The target here is a SpoIIAA-like protein from Marinifilum flexuosum, possibly one domain of a longer chain, and the binder is a small helical protein of 89 residues. Every structure and every binding outcome below is computed by a structure prediction model; none is measured.

Target sequence: MADVVYDKVEVKNSCVIIRSFYGFVEIHEVLDSFLHMRDSLICKNVIGIVTDFESANLNFKLSDLEIVVKHINNEGIYKNIKLAIVVDTPKKTVFPIIAQAKLKEAKLKPFASLKAAMNWVCN
Starting binder: SRLMRKYEELVKEGGELTILGAVEYIVAWLEEDEEIELEPEEALEIIDELEKLVDEFGDDDSPRTKKLKKELKKLRKKFKKLAKEKAAQ

Folding the sequences together gives this model.
């Protein structure tokens, strides 16, 4: 069971959503977080979403990524939003690089720090 | 390992983590014998996906890509052997 904390950060005339996961994260919790952001947090000026997994234990299989990849690919809202994934171990890095390769229009990249992720989404 | 530290530093300093760079990072991790908490079957699944990434994003003519393909072959043999040993227990 995971806890998710959302922060909106203003950057000039734009906005970045930072979502931080804590605890044991299952893939349906990642999907539910995307749905929540789509329905409640994403607006016209959101240019980036930073997902911070540094305090998370990822409890999902490689095959589970398909559900999230399909969501991102099917929703036009994400094509102009940079998706940065902060991961602190090589094992956690596996998931975002595989997702990155399967995305059609959306931009997704892994980073080892929040600072690096913010730099990329804002520039 | 030196390679893992290099990639962590690059990413933390605002450097871009390329797909091949991430593959190298993960390969260095899988090559470490004594600190992997990973079932052999899980490692084999990861290796399958890394090979696809190298095939799709690698430059077949580059020494970097050729080295990665060789390392992934060695890792596959390692984890197939470990999976066999586990099944025999």
């Amino acid at each position: 069971m995971a806890d998710v904390v959302y922060d909106k950060v203003e950057v000039k005339n734009s906005c970045v959503i930072i979502r931080s996961f804590y605890g044991f994260v299952e893939i349906h919790e990642v999907l539910d977080s995307f749905l929540h952001m789509r329905d409640s947090l994403i607006c016209k000026n959101v240019i980036g979403i930073v997902t911070d997994f540094e305090s998370a234990n990822l409890n999902f299989k490689l095959s589970d990524l398909e559900i999230v990849v399909k969501h991102i690919n099917n929703e036009g809202i994400y094509k102009n939003i940079k998706l940065a994934i902060v991961v602190d171990t090589p094992k956690k890095t596996v998931f975002p690089i595989i997702a990155q390769a399967k995305l059609k229009e959306a931009k997704l990249k892994p980073f080892a720090s929040l600072k690096a992720a913010m730099n990329w989404v804002c520039n | 390992s030196r390679l893992m530290r290099k990639y962590e530093e690059l990413v933390k300093e605002g450097g871009e983590l390329t797909i091949l760079g991430a593959v190298e990072y993960i390969v260095a991790w899988l090559e470490e014998d004594e600190e992997i908490e990973l079932e052999p079957e899980e490692a084999l699944e990861i290796i399958d996906e890394l090979e696809k990434l190298v095939d799709e994003f690698g430059d077949d003519d580059s020494p970097r890509t050729k080295k990665l393909k060789k390392e992934l072959k060695k890792l596959r043999k390692k984890f197939k052997k470990l999976a066999k040993e586990k099944a025999a227990q």

How does the starting design sit? Its second helix lies at the centre: Tyr25 rests on the target's Thr89, Pro90 and Thr93, Ile26 on Thr93, Val94 and Ile97, and Trp29 on Pro90 and Lys91. The third helix adds Ile46 against the target's Val94, Glu49 against Ile98, Leu53 against Ile97 and Phe57 against Ala101. On the other side, the loop between the first two helices brings Glu16 to the target's Lys109, with a salt bridge, and Leu17 to Pro110. This design is the first parent. Each candidate changes the current parent, and replaces it only if it is predicted to bind better.

Start with Tyr25→Asn + Ile46→Leu + Leu50→Lys. Would you estimate that this candidate improves, impairs or maintains binding? It likely impairs it, and by a large margin, so the parent stays. Tyr25 covers the target's Thr89, Pro90 and Thr93, Ile46 meets Val94, and Leu50 lies near Ile97. The candidate has no reliably modelled interface, so its new contacts can't be read. Asparagine and lysine probably suit these largely nonpolar surroundings poorly, but the three changes can't be separated.

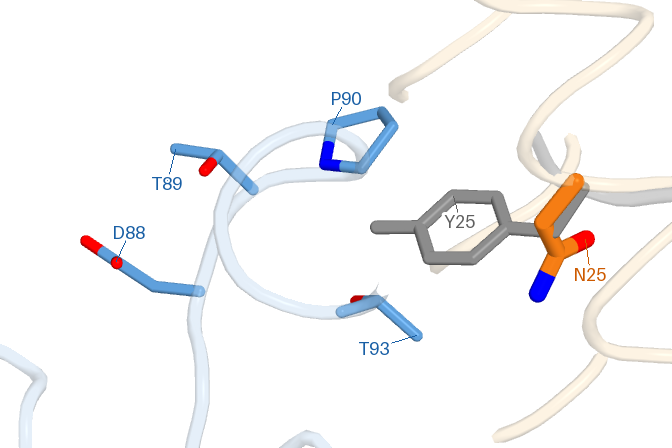
Tyr25→Asn laid onto the earlier design's pose, with the old side chain in gray, the new one in orange and the target's Asp88, Thr89, Pro90 and Thr93 in blue. Here and below, any dashes link polar atoms that lie close in one sampled model; a bond that most other predictions lack is treated as absent in the text.

Next, Met4→Trp + Leu50→Met + Leu53→Glu. Does this candidate hold the target more firmly than the parent does? No, far less firmly, by prediction, and the parent is kept. Met4 touches the target's Pro90, Leu53 sits on Ile97, and Leu50 is only close to Ile97. Again the model settles on no dependable arrangement. A charged glutamate facing the target's Ile97 is a plausible burden, though the other two changes may share in the loss.

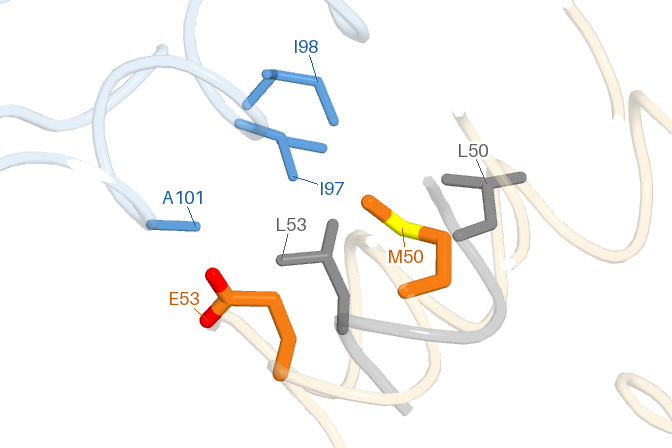
Close-up of Leu53→Glu and Leu50→Met near the target's Ile97, Ile98 and Ala101.

Now take Ile19→Tyr + Ala22→Ile + Ile26→Tyr, all on the second helix. Is this a tighter or a looser binder than the parent? Much looser, the model predicts, so nothing is carried forward. In the parent, Ile19 rests on the target's Gln100, Ala22 on Ile97, and Ile26 on Thr93, Val94 and Ile97. All three replacements are larger, and crowding along this closely fitted helix may be the trouble. No trustworthy pose remains to show which one matters most.

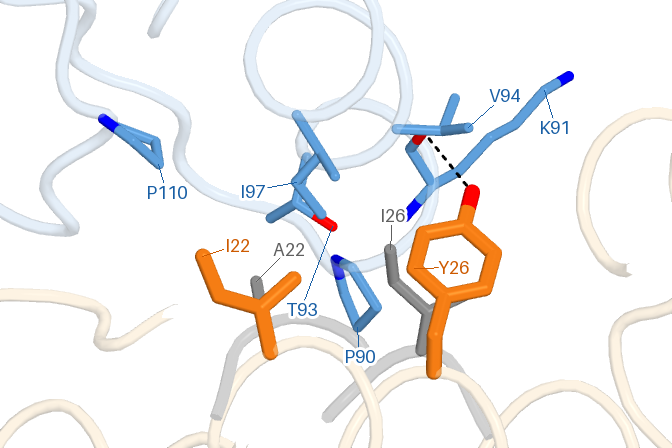
Close-up of Ile26→Tyr and Ala22→Ile near the target's Pro90, Lys91, Thr93, Val94, Ile97 and Pro110.

Is binding impaired by Lys12→Glu + Leu38→Met + Glu49→Asp? Yes, severely, according to the prediction, and the parent remains. Lys12 and Leu38 have only slight contact with the target, at Ala112 and Lys91 respectively, while Glu49 lies against Ile98. Aspartate is shorter than glutamate and may reach Ile98 less well, but Lys12→Glu also reverses a charge. With no interface modelled confidently, the cause stays open.

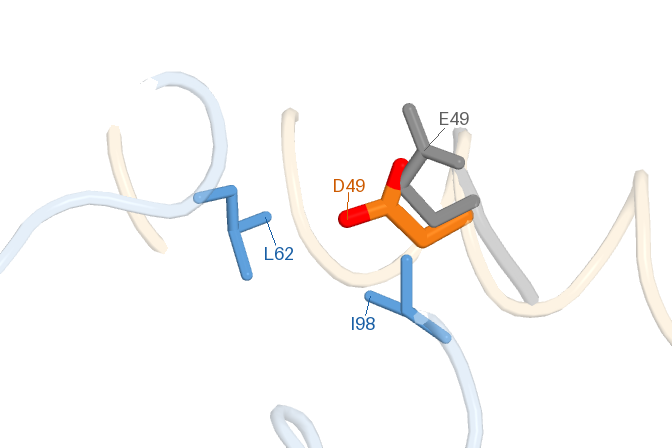
Glu49→Asp laid onto the earlier design's pose, near the target's Leu62 and Ile98.

Consider Met4→Leu + Ala22→Gly + Tyr25→Trp. Would you expect improved, impaired or maintained binding? Likely improved, so this candidate becomes the parent. Trp25 keeps Tyr25's contacts with the target's Thr89, Pro90 and Thr93 and adds Asp88. Elsewhere contact shrinks: Leu4 no longer holds Pro90, Gly22 only grazes Thr93 and Ile97, and Leu53 loses its firm hold on Ile97. The larger aromatic surface of tryptophan may outweigh those losses, though the changes were made together.

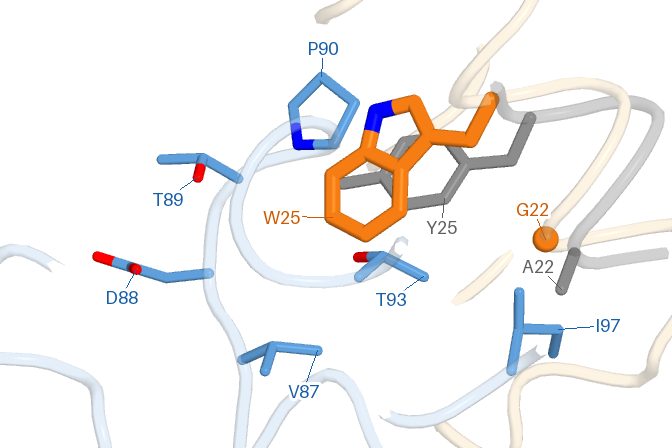
Close-up of Tyr25→Trp and Ala22→Gly near the target's Val87, Asp88, Thr89, Pro90, Thr93 and Ile97.

On this new parent, try Leu17→Ala + Thr18→Ser + Ile19→Leu. Does the target end up bound more firmly? No, less firmly, by prediction, and the parent stands. Leu17 had packed against the target's Pro110 and made a backbone hydrogen bond with it; Ala17 keeps only a faint touch. Ser18 still makes only light contact, and Leu19 trades Ile97 for Ala101 while keeping Gln100. Alanine's small side chain probably leaves Pro110 poorly covered, but the other changes could contribute.

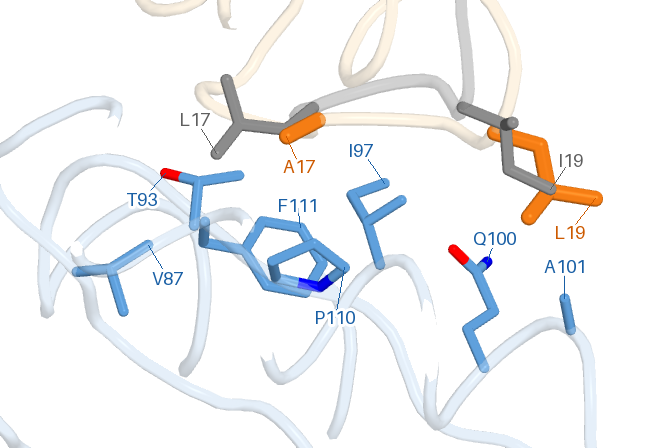
Close-up of Leu17→Ala and Ile19→Leu near the target's Val87, Thr93, Ile97, Gln100, Ala101, Pro110 and Phe111.

What of Phe57→Tyr alone, on the third helix: is it a tighter or a looser binder than the parent? Neither; the predicted affinity is about the same, and the parent is kept. Phe57 sits against the target's Ala101, and Tyr57 touches that residue more lightly. Both side chains are aromatic and similar in size, which may be why the added hydroxyl costs so little.

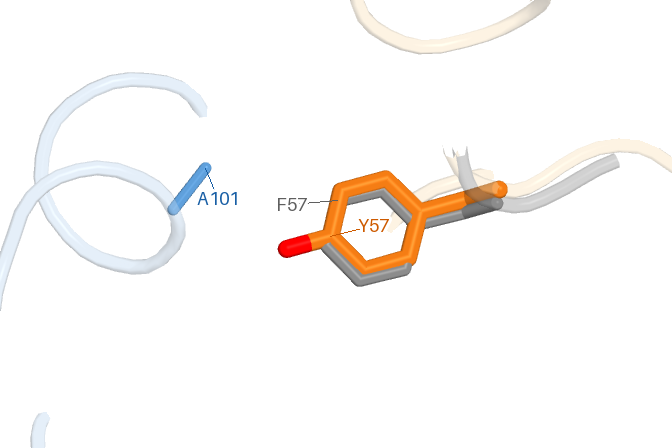
Close-up of Phe57→Tyr near the target's Ala101.

Is binding impaired by Glu16→Trp, a single change in the loop? Yes, the model expects weaker binding, so the parent stays. Glu16 forms a salt bridge with the target's Lys109 and also lies on Lys109 and Phe111. Trp16 keeps Phe111 but gives up Lys109. Tryptophan carries no charge to pair with that lysine, a likely part of the loss. The neighbouring Gly15 also loses its backbone hydrogen bond with the target's Ala112.

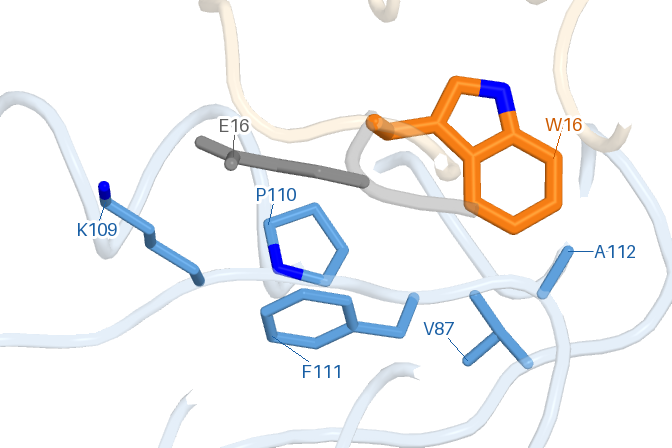
Close-up of Glu16→Trp near the target's Val87, Lys109, Pro110, Phe111 and Ala112.

Here is another trio: Leu17→Met + Gly22→Trp + Trp25→Ile. Would you estimate better, worse or unchanged binding? Likely worse, and the parent is retained. Met17 loses both the packing and the backbone hydrogen bond at the target's Pro110. Trp22 gains contact with Thr93, Ile97 and Pro110, yet Ile25 keeps only Pro90 of the four target residues Trp25 had covered. Losing a broad aromatic side chain at position 25 probably hurts, although its share can't be isolated.

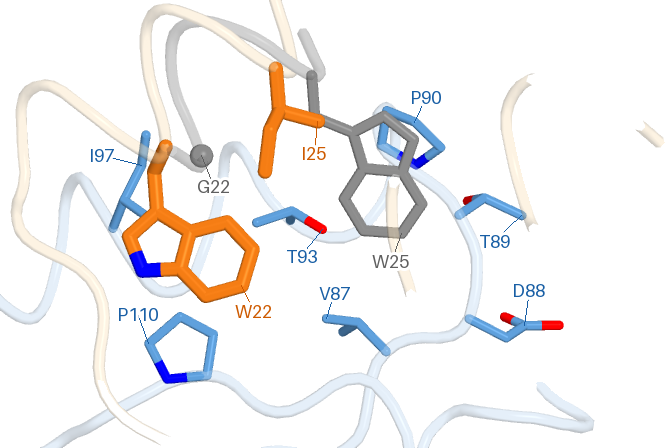
Close-up of Trp25→Ile and Gly22→Trp near the target's Val87, Asp88, Thr89, Pro90, Thr93, Ile97 and Pro110.

Then comes Ile26→Tyr + Ile46→Pro + Leu53→Phe. Does it hold the target more firmly than the parent? No, far less firmly, by prediction; the parent remains. Yet contacts are not simply lost: Tyr26 reaches the target's Pro90 and Lys91 as well as Val94, and Phe53 lies on Ile98, Ala101 and Lys102. Pro46, however, keeps Leu62 and loses Val94. Proline usually disturbs a helix, and position 46 is within one, so that is a reasonable suspect among the three.

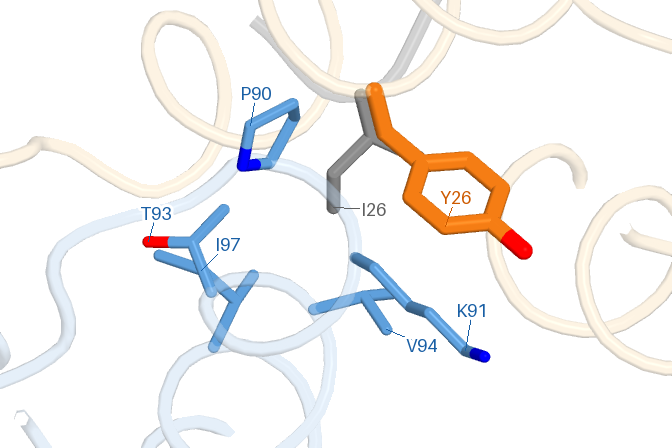
Close-up of Ile26→Tyr near the target's Pro90, Lys91, Thr93, Val94 and Ile97.

Return to the loop with Leu17→Ile alone. Is the result a tighter or a looser binder than the parent? Tighter, the model predicts, and this candidate becomes the parent. Ile17 keeps the backbone hydrogen bond with the target's Pro110 and extends its packing from Pro110 to Thr93, Phe111 and Ala112. Isoleucine is as greasy as leucine but branches closer to the backbone, a shape that seems to suit this pocket.

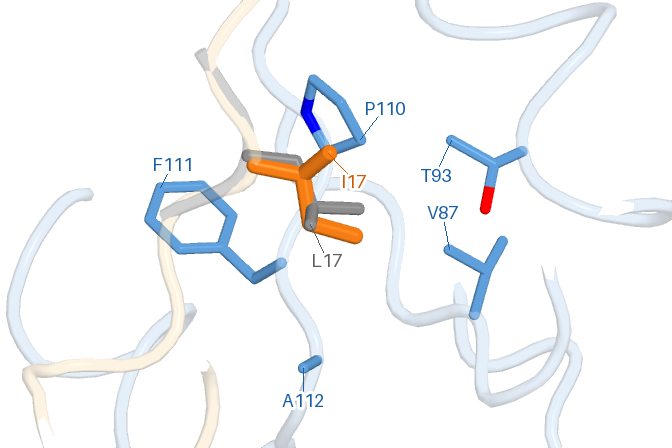
Close-up of Leu17→Ile near the target's Val87, Thr93, Pro110, Phe111 and Ala112.

Is binding impaired by Arg64→Gln, on the fourth helix? No, it is predicted to be preserved, at about the parent's level, so the parent is unchanged. Neither Arg64 nor Gln64 has a lasting contact with the target. Ile46 does lose its contact with the target's Leu62, but the prediction hardly shifts. Removing a positive charge this far from the interface apparently matters little.

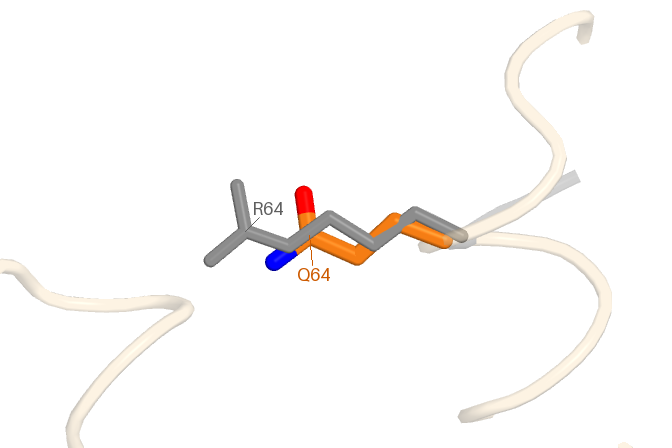
Close-up of Arg64→Gln, with no target residue close enough to be drawn.

And Glu42→Asn, at the third helix: improved, impaired or maintained binding? Likely maintained, with the parent kept. Glu42 only just reaches the target's Lys61, and Asn42 makes no steady contact at all. The charge attraction available to glutamate is gone, but so slight a contact probably contributed little.

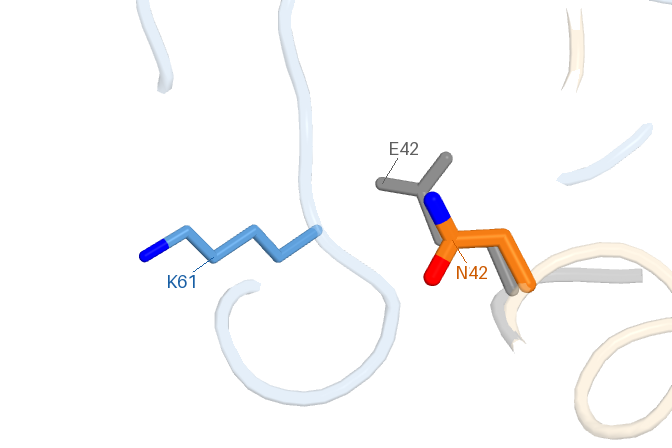
Close-up of Glu42→Asn near the target's Lys61.

Now three changes away from the target: Arg2→Lys + Glu13→Asn + Arg76→Lys. Does this candidate bind the target more firmly than the parent? Yes, more firmly, by prediction, and it becomes the parent. None of the three positions has a steady contact with the target before or after, and Tyr7 even loses its contact with Asp88. The contacts don't explain this gain, nor can it be assigned to any one change.

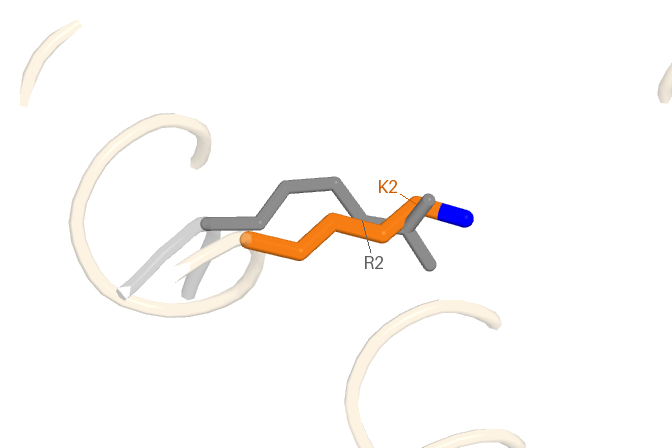
Close-up of Arg2→Lys, with no target residue close enough to be drawn.

Ile26→Tyr returns, this time by itself. Would you call it tighter or looser than the parent? Looser, in the model's estimate, so the parent stays. Ile26 lies on the target's Pro90, Val94 and Ile97; Tyr26 keeps the first two and gains Lys91, but loses Ile97. A bulkier side chain with a polar hydroxyl is probably a poorer match for this greasy spot than compact isoleucine.

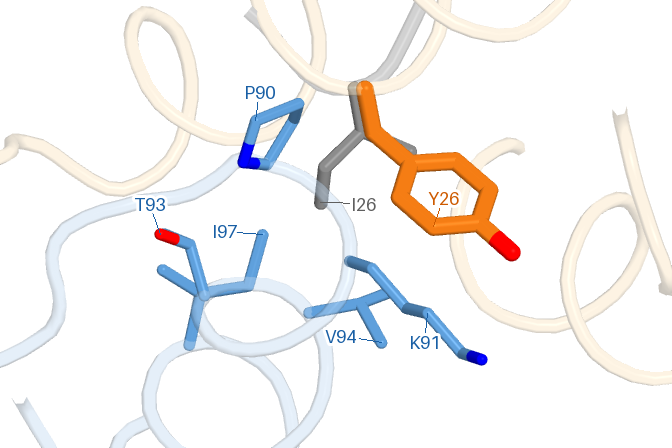
Close-up of Ile26→Tyr near the target's Pro90, Lys91, Thr93, Val94 and Ile97.

Is binding impaired by Glu16→Asp, which keeps the negative charge? Yes, it is predicted to weaken, and the parent is retained. Asp16 still forms the salt bridge with the target's Lys109 but no longer packs against Lys109 or Phe111. Its side chain is shorter, which likely accounts for the lost packing. Charge alone, it seems, is not enough here.

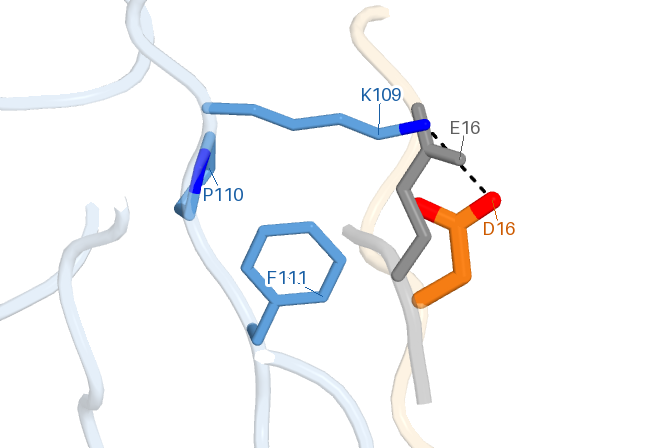
Close-up of Glu16→Asp near the target's Lys109, Pro110 and Phe111.

What would you estimate for Gly15→Val + Ile19→His + Ile46→Val: better, worse or unchanged binding? Likely far worse, and the parent stands. His19 still meets the target's Gln100 and Val46 still meets Val94, but Val15 loses the backbone hydrogen bond that Gly15 made with Ala112. Glycine's lack of a side chain may be what permits that close approach, though the other two changes could also weigh in.

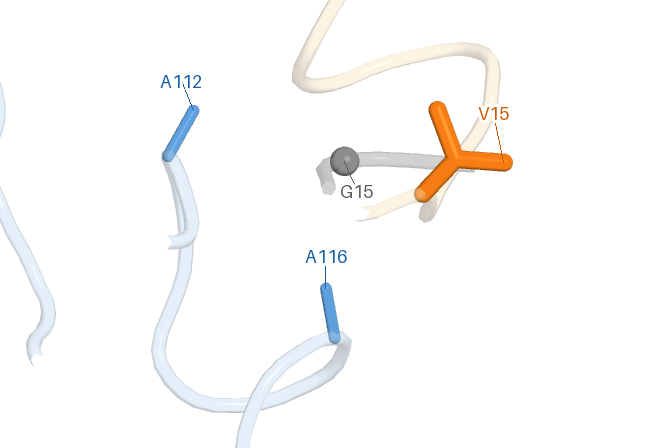
Close-up of Gly15→Val near the target's Ala112 and Ala116.

Finally, Ile46→Leu alone: does it leave the target bound more firmly than the parent does? No, less firmly, by prediction, so the parent is kept. Both side chains sit on the target's Val94, and they are equally greasy and equal in size. The listed contacts don't explain the loss; a subtle difference in fit is possible.

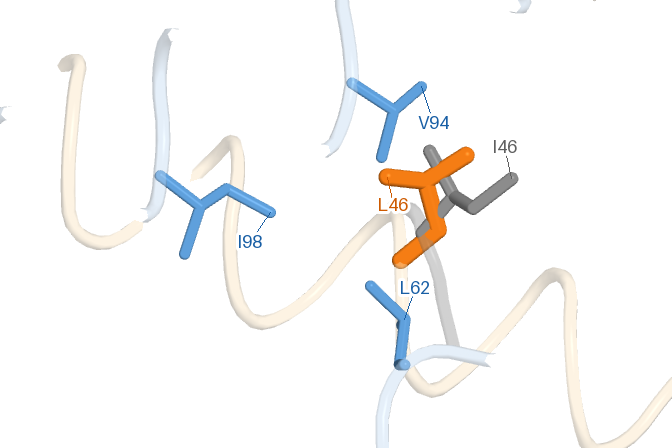
Close-up of Ile46→Leu near the target's Leu62, Val94 and Ile98.

The overall best is therefore the parent that came from Arg2→Lys + Glu13→Asn + Arg76→Lys, which also carries Met4→Leu, Ala22→Gly, Tyr25→Trp and Leu17→Ile. It is predicted to bind far better than the starting design.

Final binder: SKLLRKYEELVKNGGEITILGGVEWIVAWLEEDEEIELEPEEALEIIDELEKLVDEFGDDDSPRTKKLKKELKKLKKKFKKLAKEKAAQ

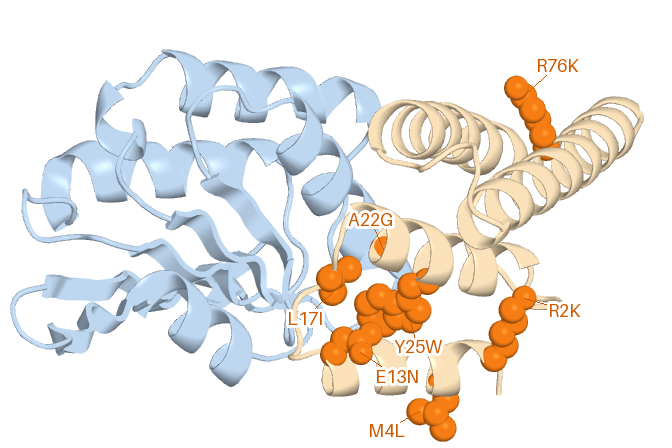
The whole final complex, with the target in pale blue, the binder in pale orange and the side chains that differ from the start as orange spheres.

So what does this target want from a binder? The predictions favor a greasy, closely fitted centre with a charged contact at its edge. At position 25, a broad aromatic looks best: tryptophan came with a gain, while asparagine and isoleucine came with losses, always alongside other changes. Position 26 favors isoleucine over tyrosine, which was predicted to be weaker even on its own. Position 17 favors isoleucine, whose gain over leucine was seen alone; alanine and methionine appeared only in weaker combinations.

At position 16, glutamate serves the target's Lys109 and Phe111 with both charge and length, and neither tryptophan nor aspartate replaces it. On the third helix, keep isoleucine at 46, since leucine alone was predicted to be weaker, and leucine at 53, where glutamate and phenylalanine appeared only in much weaker groups. Position 57 accepts either phenylalanine or tyrosine. Glycine at 15 seems worth keeping for its backbone hydrogen bond, though valine there was never tested alone.

What should be avoided? Above all, polar or charged side chains facing the target's nonpolar helix, and extra bulk where the fit is already close. Changes away from the interface can still matter in the predictions, even when the contacts give no reason.